# Fitting a minibinder to a sigma-28 factor

The target, RNA polymerase sigma-28 factor from Bacillales, posed a problem of mixed chemistry. Its helices presented greasy and aromatic side chains beside an acidic stretch, so the 87-residue minibinder had to cover nonpolar surface while accommodating nearby charges. All structures here were predicted, and every outcome was computed from them rather than measured.

Target sequence: MGNEISLIDILKSESEDVIDMIQLSMELEKIKEYIDILDEREKEVIVKRFGLGLDKEKTQREIAKALGISRSYVSRIEKRALMKMFHEFVRAEKEKKAKE

Starting binder sequence: MTAAEVKASNGRRLRRLYRRAKRLHAKTDSPRIKETLRYLIAIASFYIHFNGVMPLDPAPLAALKRKVEMLEAIYERLKERARRLAQ

A model of the two together, with the target as the first chain:
């Protein structure tokens, strides 16, 4: 005789999916906050460079052309932006560890 | 192990983790998982870029690993549920 799925099994499975979606949403919102600390130029470069917010990924050269600046300047903006995001990530992880 | 050897080992682990994230990004049809991965990939790219400039604390690397593993686990559960519903 095969196993029948009870109503309790269905409700448990659905609650596990909800927990996963909540966890994913919380992580995504936390990660998006790393962008908020960037200035507008930094944000524009990072969003385009990494395809964030559903944008298509672009090369540094493509971004430079669109902004009317050098590729090397785009590279410097990108590095500064990523450093800021990294520092925010480290800060957030330290705060989380301290709360246990 | 020397500081140079630890840095090199963490660099290899980070690059491996970056490739895992990229592979999952290519495999999943979940827009939300894809979006989260793009952000994690951006953070991992910073780590890779700066690995040769300053010592890497293993705690941020472990945190990135945990987040990628969380996304992989969610992906696998969604895939398994879809398979069961198709039967």
């Amino acid at each position: 005789m095969g196993n029948e799925i009870s109503l309790i099994d269905i409700l448990k499975s659905e609650s596990e999916d909800v927990i996963d979606m909540i966890q994913l949403s919380m992580e995504l919102e936390k990660i998006k906050e790393y962008i908020d600390i960037l200035d507008e130029r930094e944000k524009e470069v990072i969003v385009k460079r990494f395809g964030l917010g559903l944008d298509k990924e672009k090369t540094q050269r493509e971004i430079a052309k669109a902004l009317g600046i050098s590729r090397s300047y785009v590279s410097r903006i990108e590095k500064r932006a990523l450093m800021k995001m990294f520092h925010e990530f480290v800060r957030a992880e330290k705060e989380k560890k301290a709360k246990e | 192990m020397t500081a140079a050897e630890v840095k090199a080992s963490n660099g290899r682990r980070l690059r491996r983790l970056y490739r895992r994230a990229k592979r999952l990004h290519a495999k999943t049809d979940s827009p939300r998982i894809k979006e989260t991965l793009r952000y994690l990939i951006a953070i991992a790219s910073f780590y890779i870029h700066f690995n040769g400039v300053m010592p890497l604390d293993p705690a941020p690397l472990a945190a990135l690993k945990r987040k990628v593993e969380m996304l992989e686990a969610i992906y696998e559960r969604l895939k398994e549920r879809a398979r069961r519903l198709a039967q």

Each design was compared with the baseline, the best binder so far. Mutations always refer to the binder.

## The middle of helix 2

The first design changed tyrosine 39 to glutamate and phenylalanine 46 to methionine, and gave a large predicted loss. In the binder's second helix, Tyr39 had lain against target Leu28, Ile31, Lys32, Ile35 and Leu52, and Phe46 against target Leu82, Met83 and Phe86. The new complex could not be modelled reliably. Burying a charge at 39 was a plausible cost, though either mutation could have been responsible.

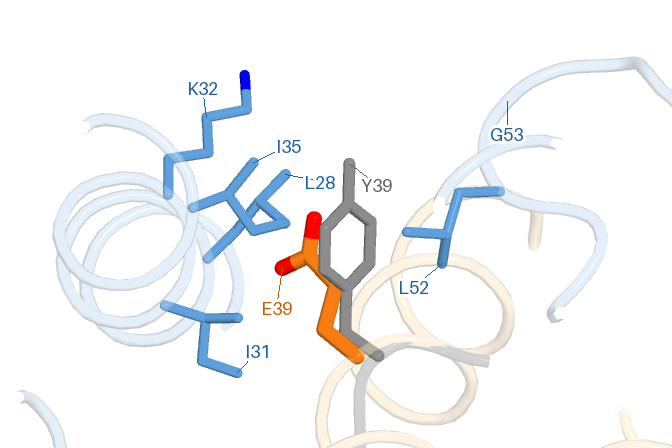
Tyrosine 39 to glutamate near target Leu28, Ile31, Lys32, Ile35 and Leu52, with the old side chain gray, the new one orange and target residues blue. In every panel, a dashed line is a polar contact in that particular model; the discussion ignores those that don't recur across predictions.

Tyrosine 39 to aspartate, with arginine 66 to histidine, was predicted to be deleterious. The pair gave up the ring at 39 and the arginine that had formed a salt bridge with target Glu93. No dependable pose emerged, and the two effects could not be separated.

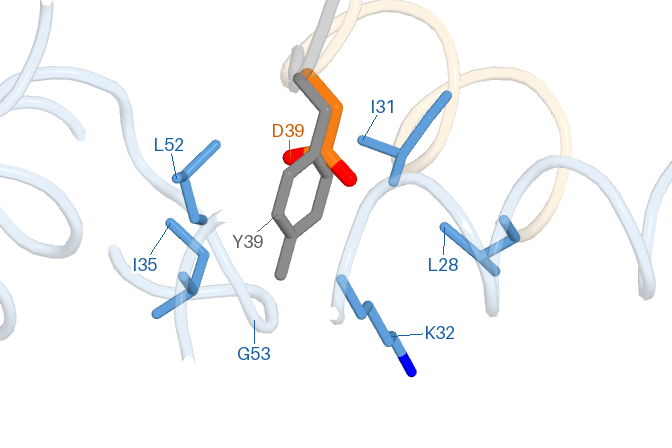
Tyrosine 39 to aspartate, overlaid on the baseline pose near target Leu28, Ile31, Lys32 and Leu52.

With tyrosine 39 changed to arginine and phenylalanine 46 to tyrosine, predicted affinity was far lower, and the placement was again uncertain. Both mutations brought polar groups to largely greasy patches. Charge of either sign seemed unwelcome at 39, although it was never tested alone.

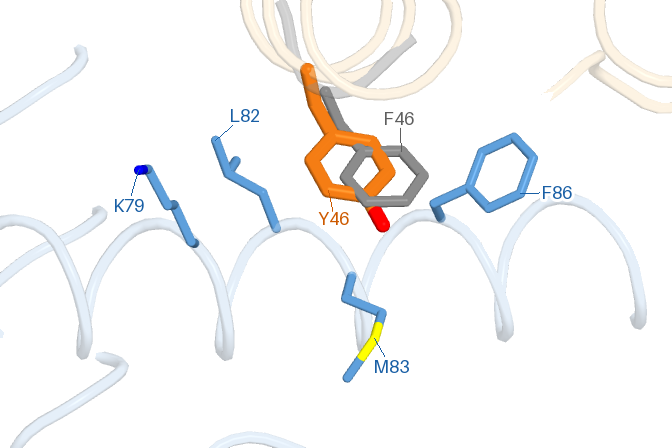
Phenylalanine 46 to tyrosine, overlaid on the baseline pose near target Lys79, Leu82, Met83 and Phe86.

Alanine 42 to serine produced a predicted loss by itself. The alanine methyl had rested on target Phe50, whereas the serine design could not be positioned with confidence. A hydroxyl may have been costly to shield from water there.

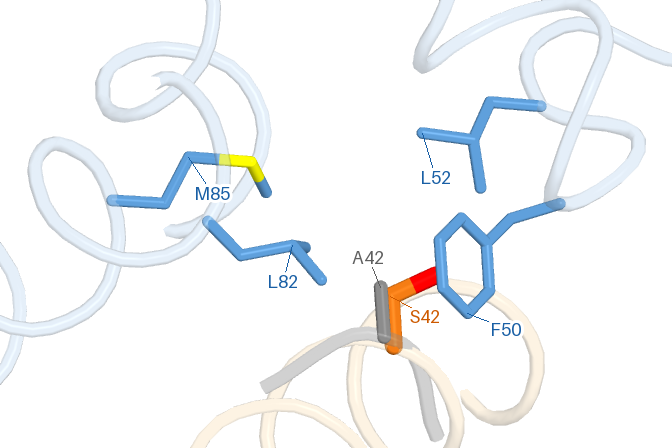
Alanine 42 to serine, overlaid on the baseline pose near target Phe50, Leu52, Leu82 and Met85.

## Around target Ile31 and along helix 3

Threonine 36 to methionine, with methionine 54 to threonine, brought a predicted gain and became the baseline. Thr36 had touched target Leu24, while the longer Met36 reached Glu27, Leu28 and Ile31. Binder Ile43 also gained contact with Ile31. In the binder's loop, Thr54 let go of target Phe86. Better nonpolar coverage at 36 was a likely explanation, but the mutations came together.

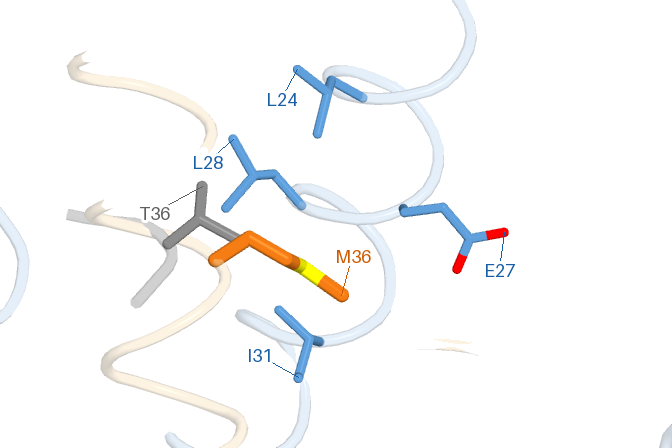
Threonine 36 to methionine beside target Leu24, Glu27, Leu28 and Ile31.

A large predicted loss followed alanine 63 to arginine and arginine 77 to glutamine, both in helix 3. Ala63 had fitted against target Phe89 and Glu93, and Arg77 had paired with target Asp20. The binder adopted a different pose, with Arg63 only grazing Glu93 and Gln77 only grazing Asp17. Crowding at 63 or the lost salt bridge could have contributed.

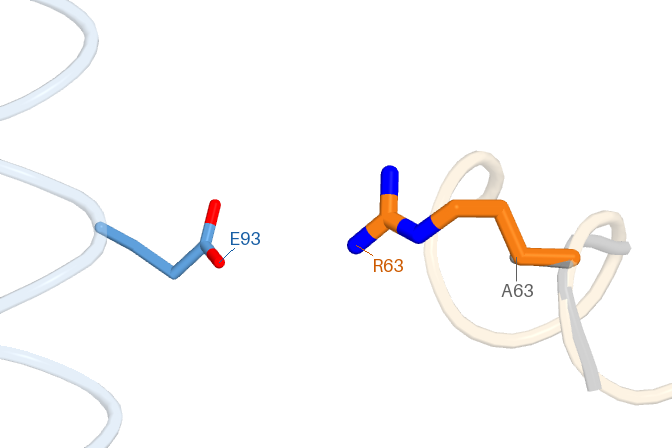
Alanine 63 to arginine near target Glu93, with the old binder overlaid on the new pose.

Methionine 36 to serine lowered predicted affinity. The short serine scarcely reached target Leu28 and Ile31 and lost Glu27. Binder Ile43 also left Ile31, and binder Arg66 lost its bridge to Glu93. This single mutation supported the value of a long nonpolar side chain at 36.

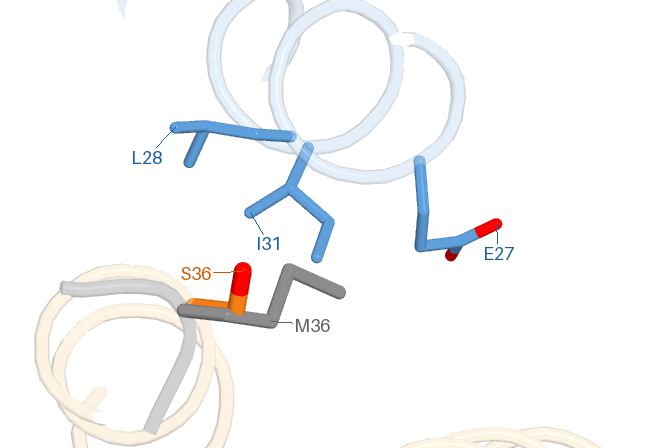
Methionine 36 to serine beside target Glu27, Leu28 and Ile31.

Leucine 71 to arginine was predicted to be strongly deleterious. The leucine had only brushed target Leu24. The arginine formed salt bridges with target Asp17 and Asp20, but in a different binding pose, so the new ion pairs probably came at the expense of the original fit.

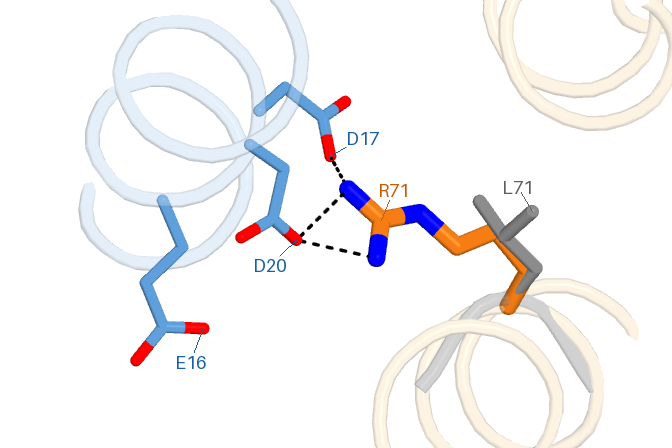
Leucine 71 to arginine near target Glu16, Asp17 and Asp20, with the old binder overlaid on the new pose.

## Near target Phe50 and the interface edges

Serine 45 to glycine caused a large predicted loss. Its contact with target Phe50 vanished, binder Glu35 and Tyr39 lost target Lys32, and binder Ile43 lost Ile31. New hydrogen bonds from binder Glu35 and Arg38 to the target backbone did not compensate. Glycine's flexibility may also have loosened helix 2.

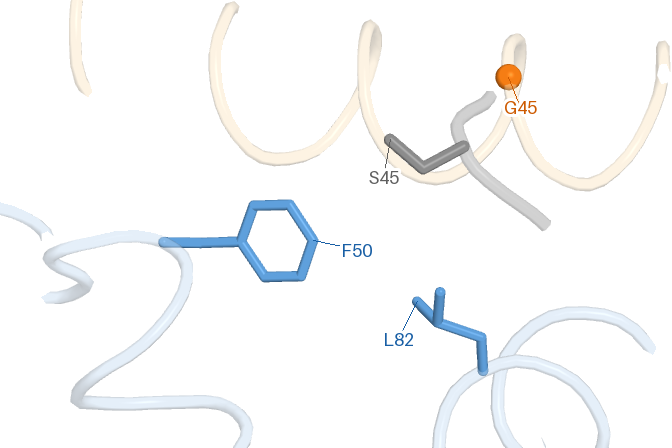
Serine 45 to glycine beside target Phe50 and Leu82.

Predicted affinity fell sharply with arginine 38 to phenylalanine and isoleucine 43 to valine. Position 38 exchanged target Gly51 for Leu52, and binder Arg32 lost a hydrogen bond to target Ser25. Ile43 had spanned target Ile31, Tyr34 and Phe89, but the shorter valine kept only Phe89. A gap in the packing was plausible, though neither mutation was isolated.

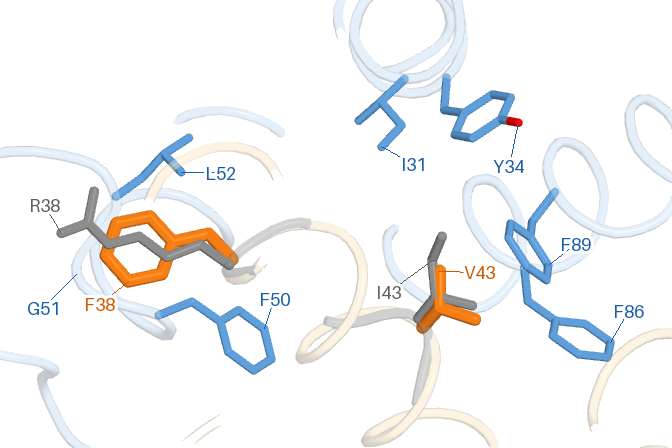
Arginine 38 to phenylalanine and isoleucine 43 to valine, with target Ile31, Tyr34, Gly51, Leu52 and Phe89.

Isoleucine 41 to methionine, with leucine 85 to isoleucine, gave a predicted loss. Ile41 had leaned on target Phe50, and Leu85 had skimmed target Ile5 and Ser13. Neither replacement held a steady contact, and binder Ser45 also left Phe50. Thinner coverage of that ring may have outweighed new hydrogen bonds to the target backbone.

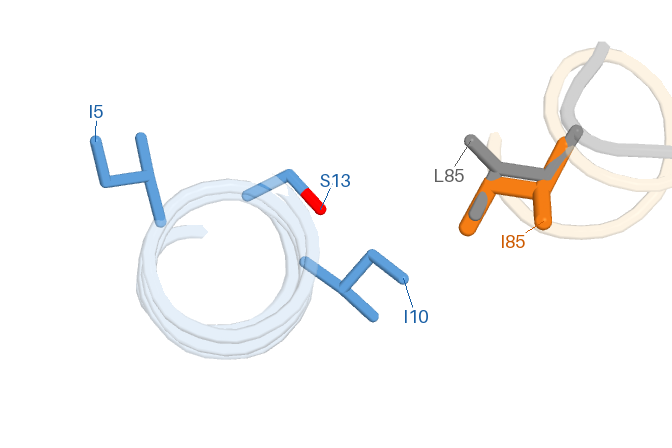
Leucine 85 to isoleucine near target Ile5, Ile10 and Ser13.

The design combining isoleucine 41 to histidine and alanine 42 to tryptophan had much lower predicted affinity. Both original residues had touched target Phe50, and the variant yielded no trustworthy pose. Tryptophan probably needed more room than was available, while histidine added polarity.

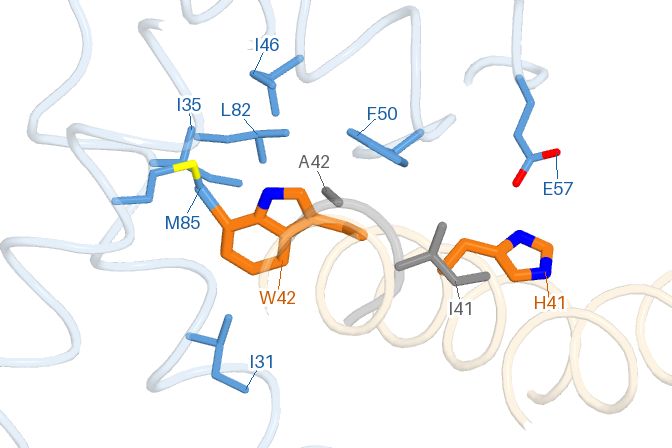
Isoleucine 41 to histidine and alanine 42 to tryptophan near target Ile31, Ile35, Phe50, Leu82 and Met85.

Glutamate 35 to aspartate, with alanine 42 to valine, was also predicted to be strongly deleterious. The shorter acid lost target Leu28 and the salt bridge to Lys32. Val42 touched target Phe50 and Leu52, but the binder shifted and its Met36 lost Glu27. Even modest bulk at 42 may have displaced the helix.

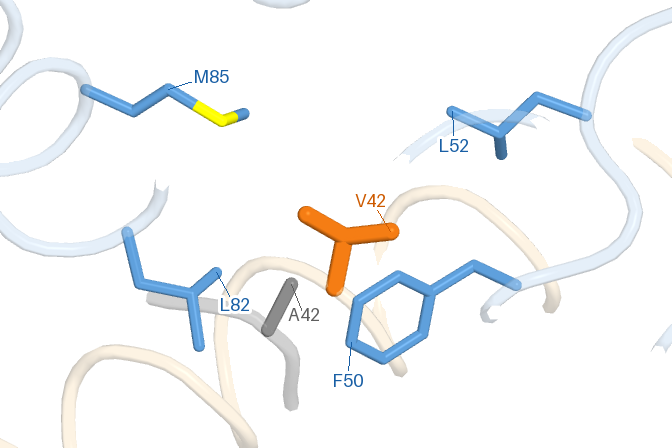
Alanine 42 to valine beside target Phe50, Leu52, Leu82 and Met85.

Glutamate 35 to histidine, with arginine 38 to serine, was predicted to be beneficial and became the baseline. His35 traded target Leu28 and Lys32 for Leu52, lying against it and hydrogen bonding to its backbone. Ser38 left target Gly51 and lightly touched Phe50 and Leu52. Binder Leu56 and Pro60 gained target Phe86 and Phe89, respectively. Better packing apparently outweighed the loss of salt bridges, including those from binder Arg66 and Lys67 to Glu93, but neither mutation could be credited alone.

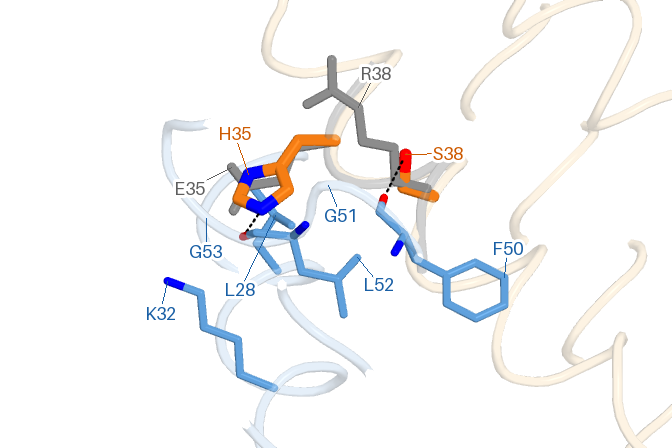
Glutamate 35 to histidine and arginine 38 to serine, with target Leu28, Lys32, Phe50, Gly51 and Leu52.

## The aromatic patch and the face of helix 2

Leucine 64 to methionine raised predicted affinity and was carried forward. Both side chains touched target Phe89, and the only added contact lay between binder Phe46 and target Lys79. Flexible methionine may have allowed a closer fit, but the contacts did not clearly explain the gain.

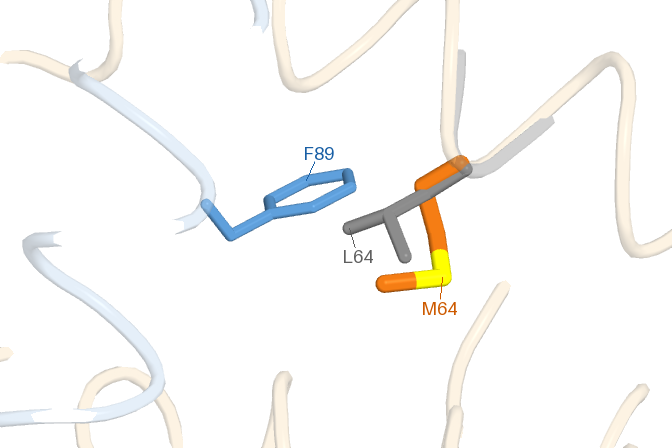
Leucine 64 to methionine beside target Phe89.

Tyrosine 39 to arginine, with alanine 42 to serine, led to a large predicted loss. In a different pose, Arg39 hydrogen bonded to target Ser25, and Ser42 to the backbone of target Phe50 and Gly51. These bonds seemed poor substitutes for the original packing against Leu28, Ile31, Lys32, Leu52 and Phe50.

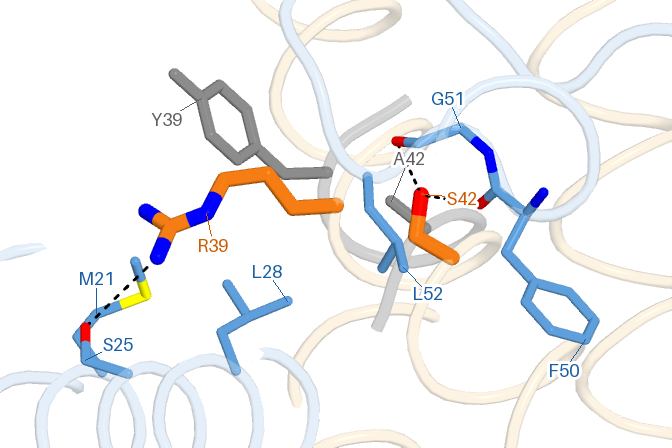
Tyrosine 39 to arginine and alanine 42 to serine near target Ser25, Leu28, Phe50 and Gly51, with the old binder overlaid on the new pose.

## The assembled interface

The best design carried glutamate 35 to histidine, threonine 36 to methionine, arginine 38 to serine, methionine 54 to threonine and leucine 64 to methionine. Its interface was confidently modelled, and its predicted affinity was far higher than that of the starting binder.

Final binder sequence: MTAAEVKASNGRRLRRLYRRAKRLHAKTDSPRIKHMLSYLIAIASFYIHFNGVTPLDPAPLAAMKRKVEMLEAIYERLKERARRLAQ

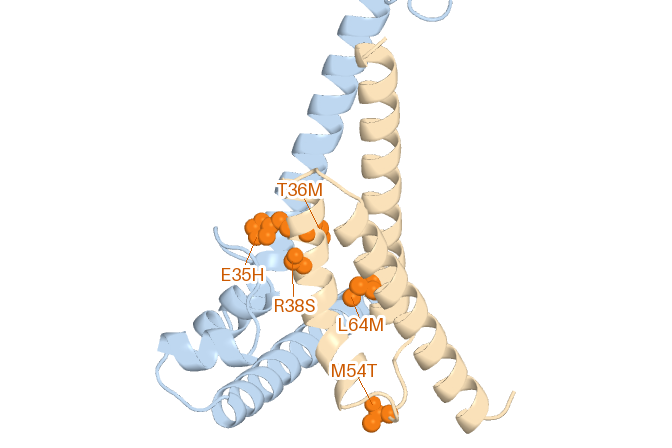
The final complex, with the target pale blue, the binder pale orange and side chains that differ from the start shown as orange spheres.

The predictions favored a largely nonpolar face on binder helix 2, with long Met36, aromatic Tyr39 and full-length Ile43 around target Ile31, and Phe46 against target Leu82, Met83 and Phe86. Target Phe50 was best met by Ile41 and a small, nonpolar Ala42, and the neighboring loop by His35 paired with Ser38. On helix 3, the favored design set Pro60, Ala63 and Met64 against target Phe89, while Lys67, Arg77, Arg81 and Arg84 paired with the target's acidic stretch.

The predictions argued against serine at 36 or 42, glycine at 45 and arginine at 71. Less directly, from paired mutations, they disfavored charge at 39, bulk at 42 or 63 and a shorter side chain at 43. New polar contacts did not bring a predicted gain when the binder had to change its pose to make them.